Editing a nanobody against the flagellar protein FliS

Target, FliS from unclassified Planctomycetota (possibly a single domain): MSSKNPVAAYQETSLESAPPIKIVRLLYQSAIRRMEQARRLELPAQVAAFNEAIAKSDAIVTELRFSLDHSHSPDLCQRLEGLYLFVEERLGLAMGERNGEHLLPALTVMRTLLDAWEQVELQVGQAA

Starting nanobody, numbered sequentially along the chain: QVQLQESGGGLVMTGGSLRLSCAVSGRILAIFGMAWFRQAPGKEREFVSGMRWSGPSTYSADSVKDRFTISRDKTKNTVYLQMNSLKPEDTAVYYCAANIDDDEDGLQSGDDIVYWGQGTQVTVSS

Here is the predicted structure of the unmutated complex.
């Protein structure tokens, strides 16, 4: 063996999936955007688009809740779980009553949590 | 969490065809955007073709739009790239990719991609 190929070392490390904190931030942003879209729709004329936006946001929040690892931070995870269940309840009420005003408290929770996650992501990036 | 595994690459003659497969494991959200990217030696990774997991709209780079077709099979949790009329310029490592937002513009940029496969080599010889 005469030598190793240094270009191969670059290729072996060139592709990485996003870190978990970035994935969480993107999920939050998508859920918030879907709820904001739902609130701008005119009811009852656009009820199908309204239900679709809510269903997409509900799927995201449910994924966030099921992805919690309670073994590492049980108190925090319990608090997050309660907040996600609250958001899911508001999404259900908005769809069932065809009323986007139910989404305002859910948006407040999600935006507050998003700000917190963005601060965590900045701290992780600067520590590297 | 989602994992992506490509297969179907290999050596093919100019003018030939290949079909790449991307097995998707884990929870797949209806809002996922799925895409193929490629990276030739010494070049930046570039978008090839994409679609929403919910379907049916697809998008392809101008250089491949009449030759490559993205598709998916929800029952097999698999994304495909049918590559026809292959040229030596198509030689690259092909990556399956997903983002969590099915927005068309975000899917093409690559900046919103959250899941990447490990890649499969396609080599087109004259």
């Amino acid at each position: 063996m005469s030598s190793k190929n240094p270009v191969a070392a670059y290729q072996e490390t060139s592709l990485e999936s996003a870190p978990p904190i970035k994935i969480v931030r993107l999920l939050y942003q998508s859920a918030i955007r879907r709820m904001e879209q739902a609130r701008r729709l005119e009811l009852p004329a656009q009820v199908a688009a309204f239900n679709e936006a809510i269903a997409k946001s509900d799927a995201i929040v449910t994924e966030l809740r099921f992805s919690l690892d309670h073994s590492h931070s049980p108190d925090l995870c319990q608090r997050l779980e309660g907040l996600y269940l609250f958001v899911e309840e508001r999404l259900g009420l908005a769809m069932g009553e065809r009323n986007g005003e139910h989404l305002l408290p859910a948006l407040t929770v999600m935006r507050t949590l998003l700000d917190a996650w963005e601060q965590v992501e900045l701290q992780v990036g600067q520590a590297a | 969490q989602v994992q992506l595994q490509e297969s179907g690459g290999g050596l093919v003659m100019t003018g030939g065809s290949l079909r790449l497969s991307c097995a998707v494991s884990g929870r797949i959200l209806a809002i996922f955007g799925m895409a193929w990217f490629r990276q030739a030696p010494g070049k930046e990774r570039e978008f090839v073709s994409g679609m929403r997991w919910s379907g049916p709209s697809t998008y392809s780079a101008d250089s491949v739009k009449d030759r490559f077709t993205i598709s998916r099979d929800k029952t097999k949790n698999t994304v495909y790239l049918q590559m026809n009329s292959l040229k030596p310029e198509d030689t690259a490592v092909y990556y399956c990719a997903a983002n969590i937002d099915d927005d068309e513009d975000g899917l093409q940029s690559g900046d919103d991609i959250v899941y990447w496969g490990q890649g499969t080599q396609v080599t087109v010889s004259s």

All structures and binding outcomes here are predictions drawn from modeled interfaces, and none was measured.

1. The first candidate carried G55T+G110P+V114A, in CDR2 and CDR3. The starting nanobody could not be placed reliably on FliS, so the old residues had no contacts to compare. Predicted affinity was higher, and this design became the template for further edits. Ala114 formed a backbone-to-backbone hydrogen bond with FliS Ala18, while Thr55 and Pro110 made no consistent contact. Replacing glycines may have stiffened the loops, but no single edit could be credited.

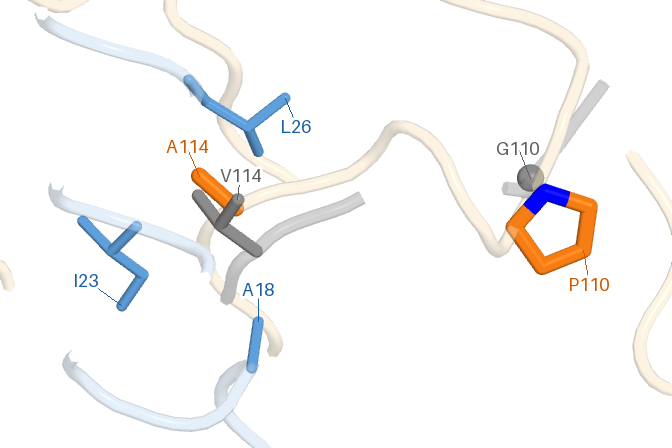
V114A and G110P with FliS Ala18, Ile23 and Leu26, showing old side chains in gray, new ones in orange and target residues in blue. Here and below, any dashes link polar atoms that lie close in one sampled model; only those that persist from model to model count as bonds in the text.

2. In F32L+Q108R+D112G, the CDR1 residue Phe32 had rested against FliS Lys56 and Ile60. In CDR3, Gln108 had no regular partner and Asp112 only grazed the target's Leu26. The edits were predicted to diminish binding sharply, and the template stayed. No reliable binding mode remained. Leucine may have covered the helical surface less well than a broad aromatic ring, though the new glycine could also have loosened CDR3.

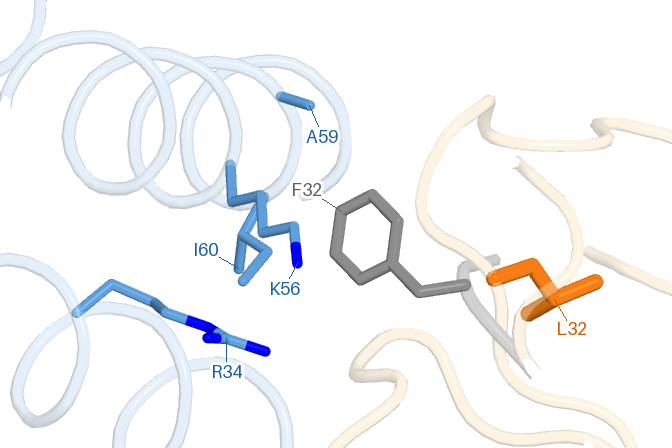
F32L beside FliS Arg34, Lys56, Ala59 and Ile60.

3. R27W+I100A+Y115H touched both ends of the site. Arg27 in CDR1 had lain along FliS Glu63 and Phe66, with a salt bridge to Glu63 and a hydrogen bond to Ser67. In CDR3, Ile100 had sat against the target's Leu26, Leu27 and Ile60, and Tyr115 against its Ile23. Predicted affinity was far lower, so the edits were dropped. The model found no dependable placement, plausibly because a charge pair and hydrophobic bulk were removed together.

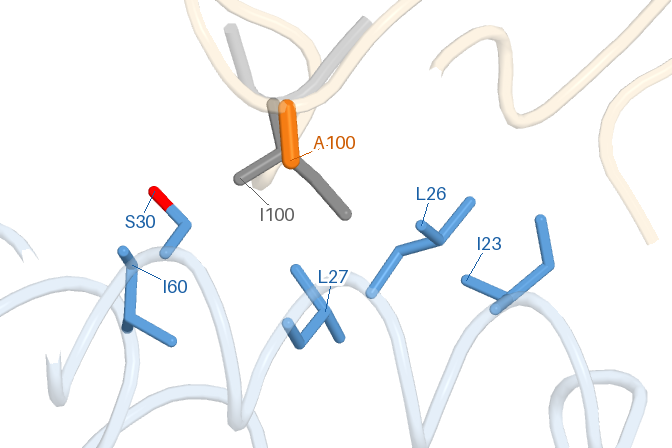
I100A with FliS Ile23, Leu26, Leu27, Ser30 and Ile60.

4. Next came A30V+D111R+Y115F. Ala30 in CDR1 had nestled against FliS Ile60 and Glu63, Asp111 in CDR3 had made a backbone hydrogen bond to the target's Lys22, and Tyr115 had contacted its Ile23. The combination was predicted to be deleterious and was not kept. Existing contacts at the edited positions survived, and Val30 and Phe115 also reached FliS Leu27 and Ser17, respectively. However, the binder's Leu29 lost the target's Ala59 and Thr62, and Ile100 lost Ile60. The bulkier valine may have displaced its neighbors, or Arg111 may have been unwelcome near a lysine.

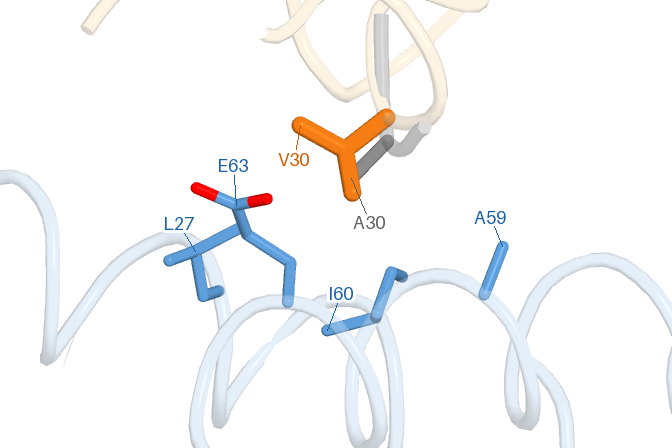
A30V among FliS Leu27, Ala59, Ile60 and Glu63.

5. I100V+G106R+Q108K lay entirely in CDR3. Ile100 had contacted FliS Leu26, Leu27 and Ile60, whereas Gly106 and Gln108 had no lasting contacts. This candidate was predicted to boost binding greatly and became the template. Val100 gave up Ile60 but kept both leucines and gained a backbone hydrogen bond to the target's Ser30. Arg106 lay against FliS Arg33 despite their like charges, and Lys108 stayed free. A slightly smaller branched side chain perhaps let the loop settle closer, though valine's contribution was not isolated.

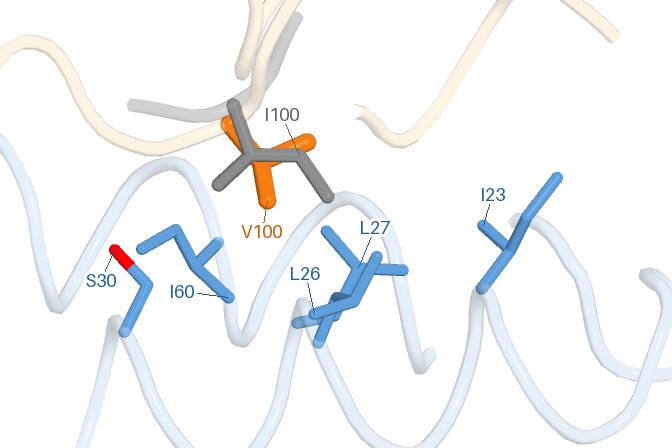
I100V with FliS Ile23, Leu26, Leu27, Ser30 and Ile60.

6. Before L29G+D102Y+Y115I, Leu29 in CDR1 had leaned on FliS Ala59 and Thr62. Asp102 in CDR3 had formed salt bridges with the target's Arg34 and Lys56, and Tyr115 had met its Ile23. Predicted affinity fell steeply, leaving the template unchanged. The complex could no longer be modeled with confidence. Glycine offers no side chain for packing and tyrosine cannot pair charges with basic residues, so either loss could have contributed.

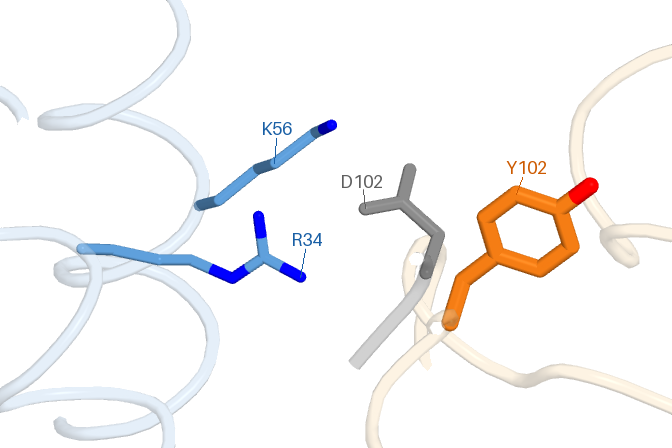
D102Y next to FliS Arg34 and Lys56.

7. I28T+W53L+P56G changed a CDR1 residue and two in CDR2, none of which had engaged FliS consistently. The set was predicted to be beneficial and was carried forward as the template. The new residues stayed off the target too, but the binder's Leu29 gained contact with FliS Glu63. The contacts explained little, and an indirect effect on loop shape was only a possibility.

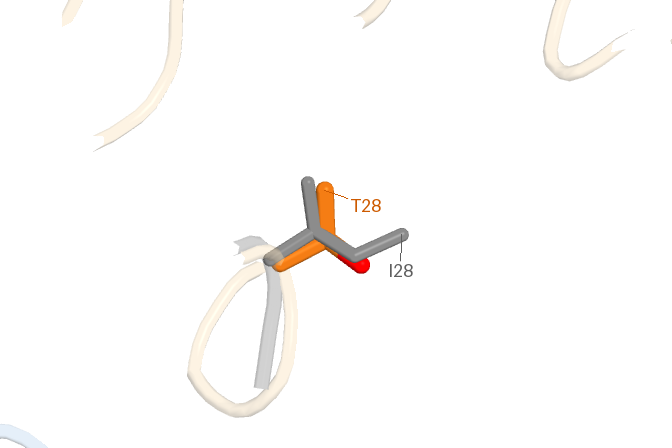
I28T, with no target residue near enough to be drawn.

8. For L29F+D102T+D112N, the template had Leu29 against FliS Ala59, Glu63 and Phe66, Asp102 paired with Arg34 and Lys56, and Asp112 brushing Leu26. Predicted affinity was lower, and the candidate was set aside. Phe29 added the target's Thr62 and Asn112 still brushed Leu26, but Thr102 kept only an uncharged contact with Lys56. The binder's Asp103 also lost its salt bridge to FliS Arg34, and Arg27 no longer nestled against Glu63. The lost charge pairs probably outweighed any extra packing.

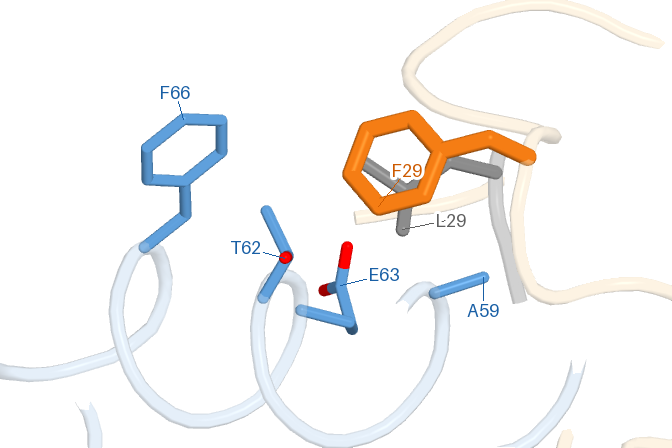
L29F with FliS Ala59, Thr62, Glu63 and Phe66.

9. R27V+F32I+Y115F replaced Arg27, the partner of FliS Glu63, Phe66 and Ser67, along with Phe32, which covered the target's Lys56, Ala59 and Ile60, and Tyr115, which sat on its Ile23. It was predicted to be strongly deleterious and was discarded. Phe115 held its contact, but Val27 had no stable partner and Ile32 only skimmed FliS Arg34 and Lys56. The binder's Leu29 lost Ala59 and Glu63, and Ala30 lost Glu63 as well. With shorter side chains at both ends, CDR1 seemed to have lost much of its grip on the helix.

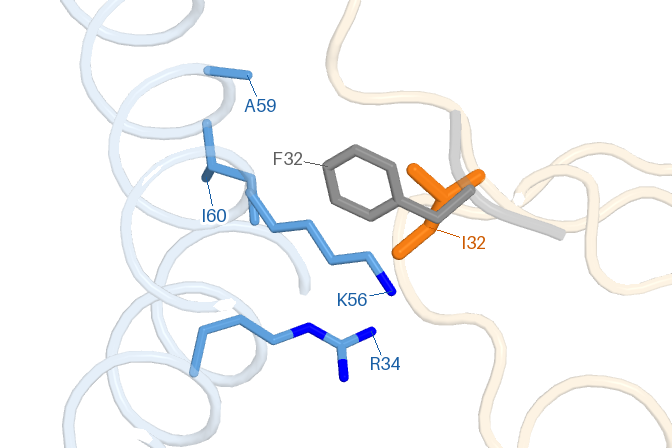
F32I near FliS Arg34, Lys56, Ala59 and Ile60.

10. R27K+D112E+A114Q kept every charge. Arg27 had engaged FliS Glu63, Phe66 and Ser67, while Asp112 lightly touched Leu26, and Ala114 lightly touched Ile23 and Leu26. The edits were predicted to diminish binding severely, so the template stood. No trustworthy pose emerged. Lysine lacks arginine's flat, hydrogen-bonding guanidinium group, so charge alone may not have sufficed, although crowding from the larger Gln114 was also possible.

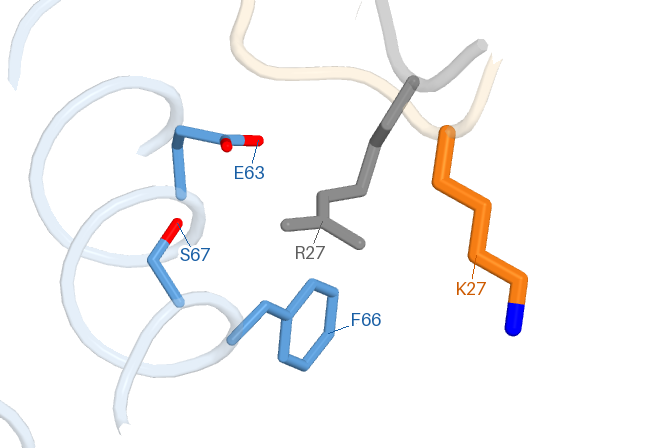
R27K laid onto the earlier design's pose, with FliS Glu63, Phe66 and Ser67.

11. S54G+S57K+R106Y altered Ser54 in CDR2, which had grazed FliS Glu52 and Lys56, the uninvolved Ser57, and Arg106, which had lain against the target's Arg33. The result was predicted to be neutral, and the template was retained. Tyr106 kept the contact with Arg33 and added a hydrogen bond, while Gly54 and Lys57 had no steady partners. The binder's Arg52 now sat near the similarly charged FliS Lys56. Either a gain and a penalty canceled, or these positions mattered little.

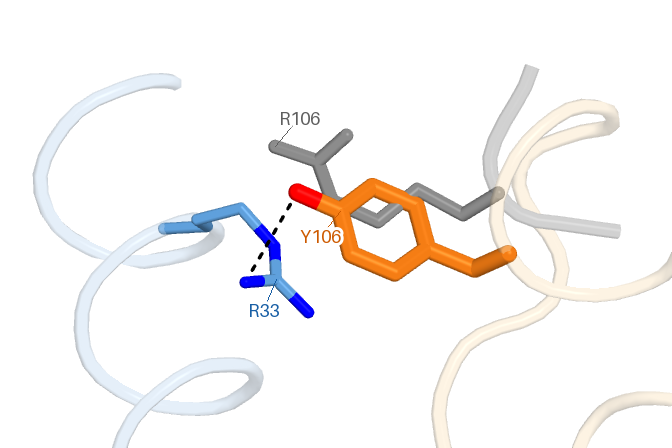
R106Y beside FliS Arg33.

12. In A30T+F32E+D101E, Ala30 had contacted FliS Ile60 and Glu63, and Phe32 had covered Lys56, Ala59 and Ile60. Asp101 in CDR3 had rested on the target's Ser30 and formed salt bridges with Arg33 and Arg34. Predicted affinity was much lower, and the edits were abandoned. Thr30 added FliS Ala59, and Glu32 paired with Lys56 but left Ala59 and Ile60. Glu101 gained a hydrogen bond to Ser30 and kept Arg33, yet lost Arg34. The binder's Val100 lost the target's Leu26 and shifted its backbone hydrogen bond from Ser30 to Arg34, while Leu29 lost Glu63 and Gln1 gained a backbone hydrogen bond to it. The new polar contacts apparently could not repay the disturbed hydrophobic center.

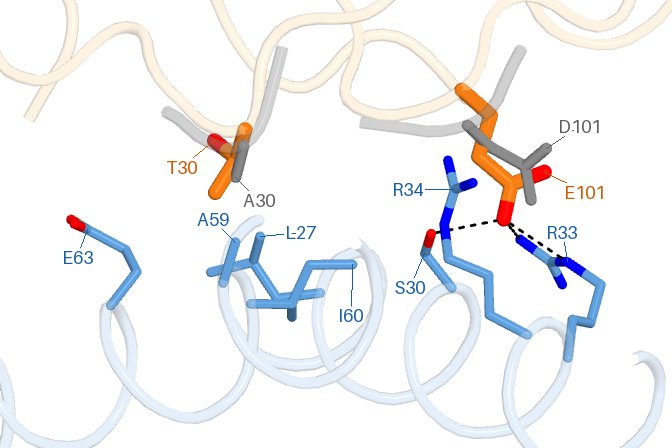
A30T and D101E with FliS Leu27, Ser30, Arg33, Arg34, Ala59, Ile60 and Glu63.

13. D103Q+D112E+Y115F changed CDR3, where Asp103 had a salt bridge to FliS Arg34, Asp112 brushed Leu26 and Tyr115 rested on Ile23. It was predicted to diminish binding and was not adopted. Glu112 and Phe115 reproduced the old contacts, but Gln103 only skimmed the target's Arg34 and Gln37. The missing salt bridge was the likeliest cause, although the tyrosine hydroxyl may also have mattered.

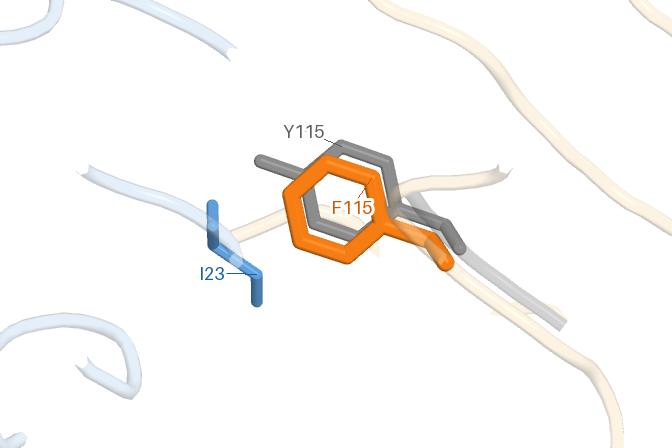
Y115F with FliS Ile23.

14. With R27H+I113M+Y115R, the residues replaced were Arg27 at FliS Glu63, Phe66 and Ser67, Ile113 at the fringe of Lys22 and Leu26, and Tyr115 on Ile23. The candidate was predicted to be highly deleterious, and the template remained. His27 touched and hydrogen-bonded to the target's Glu63, but the salt bridge and the reach to Phe66 and Ser67 were gone. Met113 stayed marginal, and Arg115 scarcely met Ile23. Both ends of the interface had probably weakened.

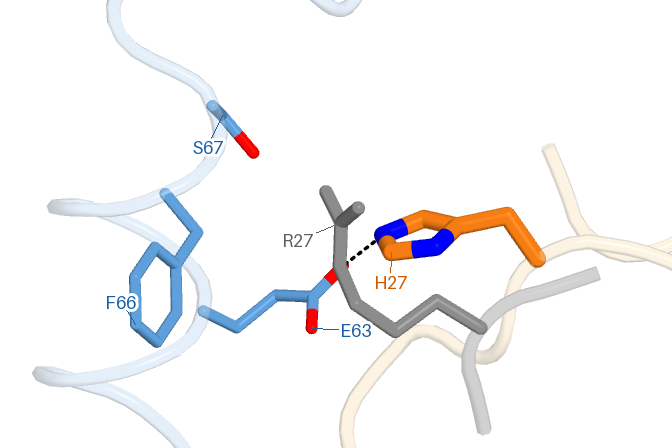
R27H with FliS Glu63, Phe66 and Ser67.

15. D101L+D102E+D111N replaced CDR3 aspartates. Asp101 had contacted FliS Ser30 and paired with Arg33 and Arg34, Asp102 had paired with Arg34 and Lys56, and Asp111 had bonded through its backbone to Lys22. Predicted affinity dropped a long way, so nothing was kept. Glu102 and Asn111 preserved their interactions, but Leu101 retained only Ser30. The binder's Asp103 also lost its bridge to the target's Arg34, Arg106 lost Arg33, and Leu29 lost Glu63. Placing a hydrophobic residue among these arginines likely disrupted the surrounding charge network.

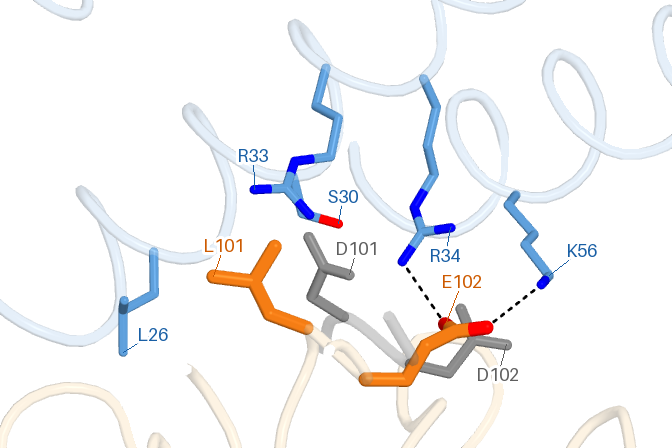
D101L and D102E with FliS Leu26, Ser30, Arg33, Arg34 and Lys56.

16. D103Y+D112S+Y115L exchanged Asp103, paired with FliS Arg34, Asp112, at the edge of Leu26, and Tyr115, on Ile23. The edits were predicted to diminish binding substantially and were not retained. Tyr103 lay against the target's Arg33 and hydrogen-bonded to Gln37, Ser112 stayed marginal, and Leu115 touched Ser17 instead of Ile23. The binder's Ser54 gained a hydrogen bond to FliS Lys56, while Arg27 lost its packing against Glu63. The new contacts seemed a poor substitute for the salt bridge and the aromatic cover on Ile23.

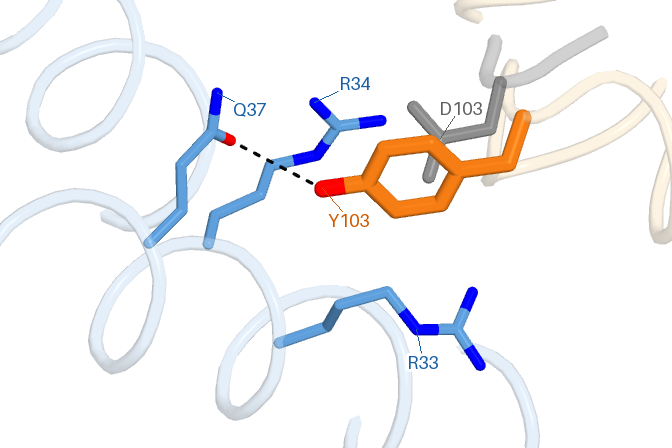
D103Y near FliS Arg33, Arg34 and Gln37.

The best design was candidate 7, which carried G55T+G110P+V114A, I100V+G106R+Q108K and I28T+W53L+P56G. Its predicted affinity was far higher than that of the start, and its interface was modeled with confidence.

Final sequence: QVQLQESGGGLVMTGGSLRLSCAVSGRTLAIFGMAWFRQAPGKEREFVSGMRLSTGSTYSADSVKDRFTISRDKTKNTVYLQMNSLKPEDTAVYYCAANVDDDEDRLKSPDDIAYWGQGTQVTVSS

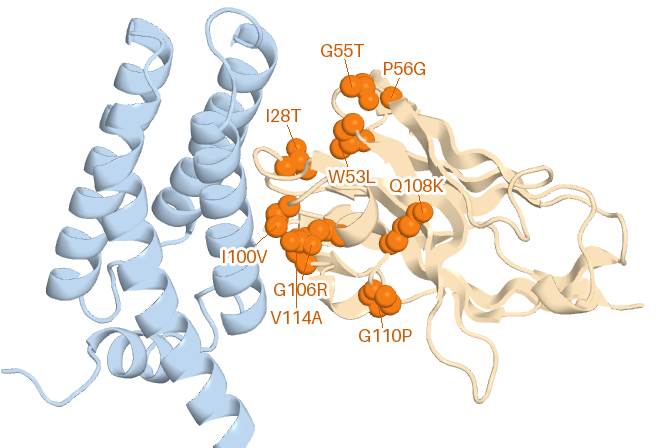
The final complex, with FliS in pale blue, the nanobody in pale orange and side chains that differ from the start as orange spheres.

Since edits always came in groups, the preferences at single positions remain inferences. In CDR1, the predictions favored arginine at 27 for FliS Glu63, Phe66 and Ser67, leucine at 29 and a small alanine at 30 against the same helix, and an aromatic Phe32 over the target's Lys56, Ala59 and Ile60. The framework's Gln1 added contacts with FliS Pro19 and Ser67.

In CDR3, they favored a compact, branched Val100 on the target's Leu26 and Leu27, followed by aspartates at 101 to 103 facing its Arg33, Arg34 and Lys56. Tyr115 covered FliS Ile23, and residue 111 reached Lys22 through its backbone. Position 106 appeared to accept either arginine or tyrosine against the target's Arg33, and CDR2 made little direct contact.

The predictions argued against replacing the binder's Arg27, even with lysine, giving up the rings at 32 or 115, enlarging Ala30, or neutralizing the acidic run. Extra contacts elsewhere did not make up for lost salt bridges or a disturbed hydrophobic center.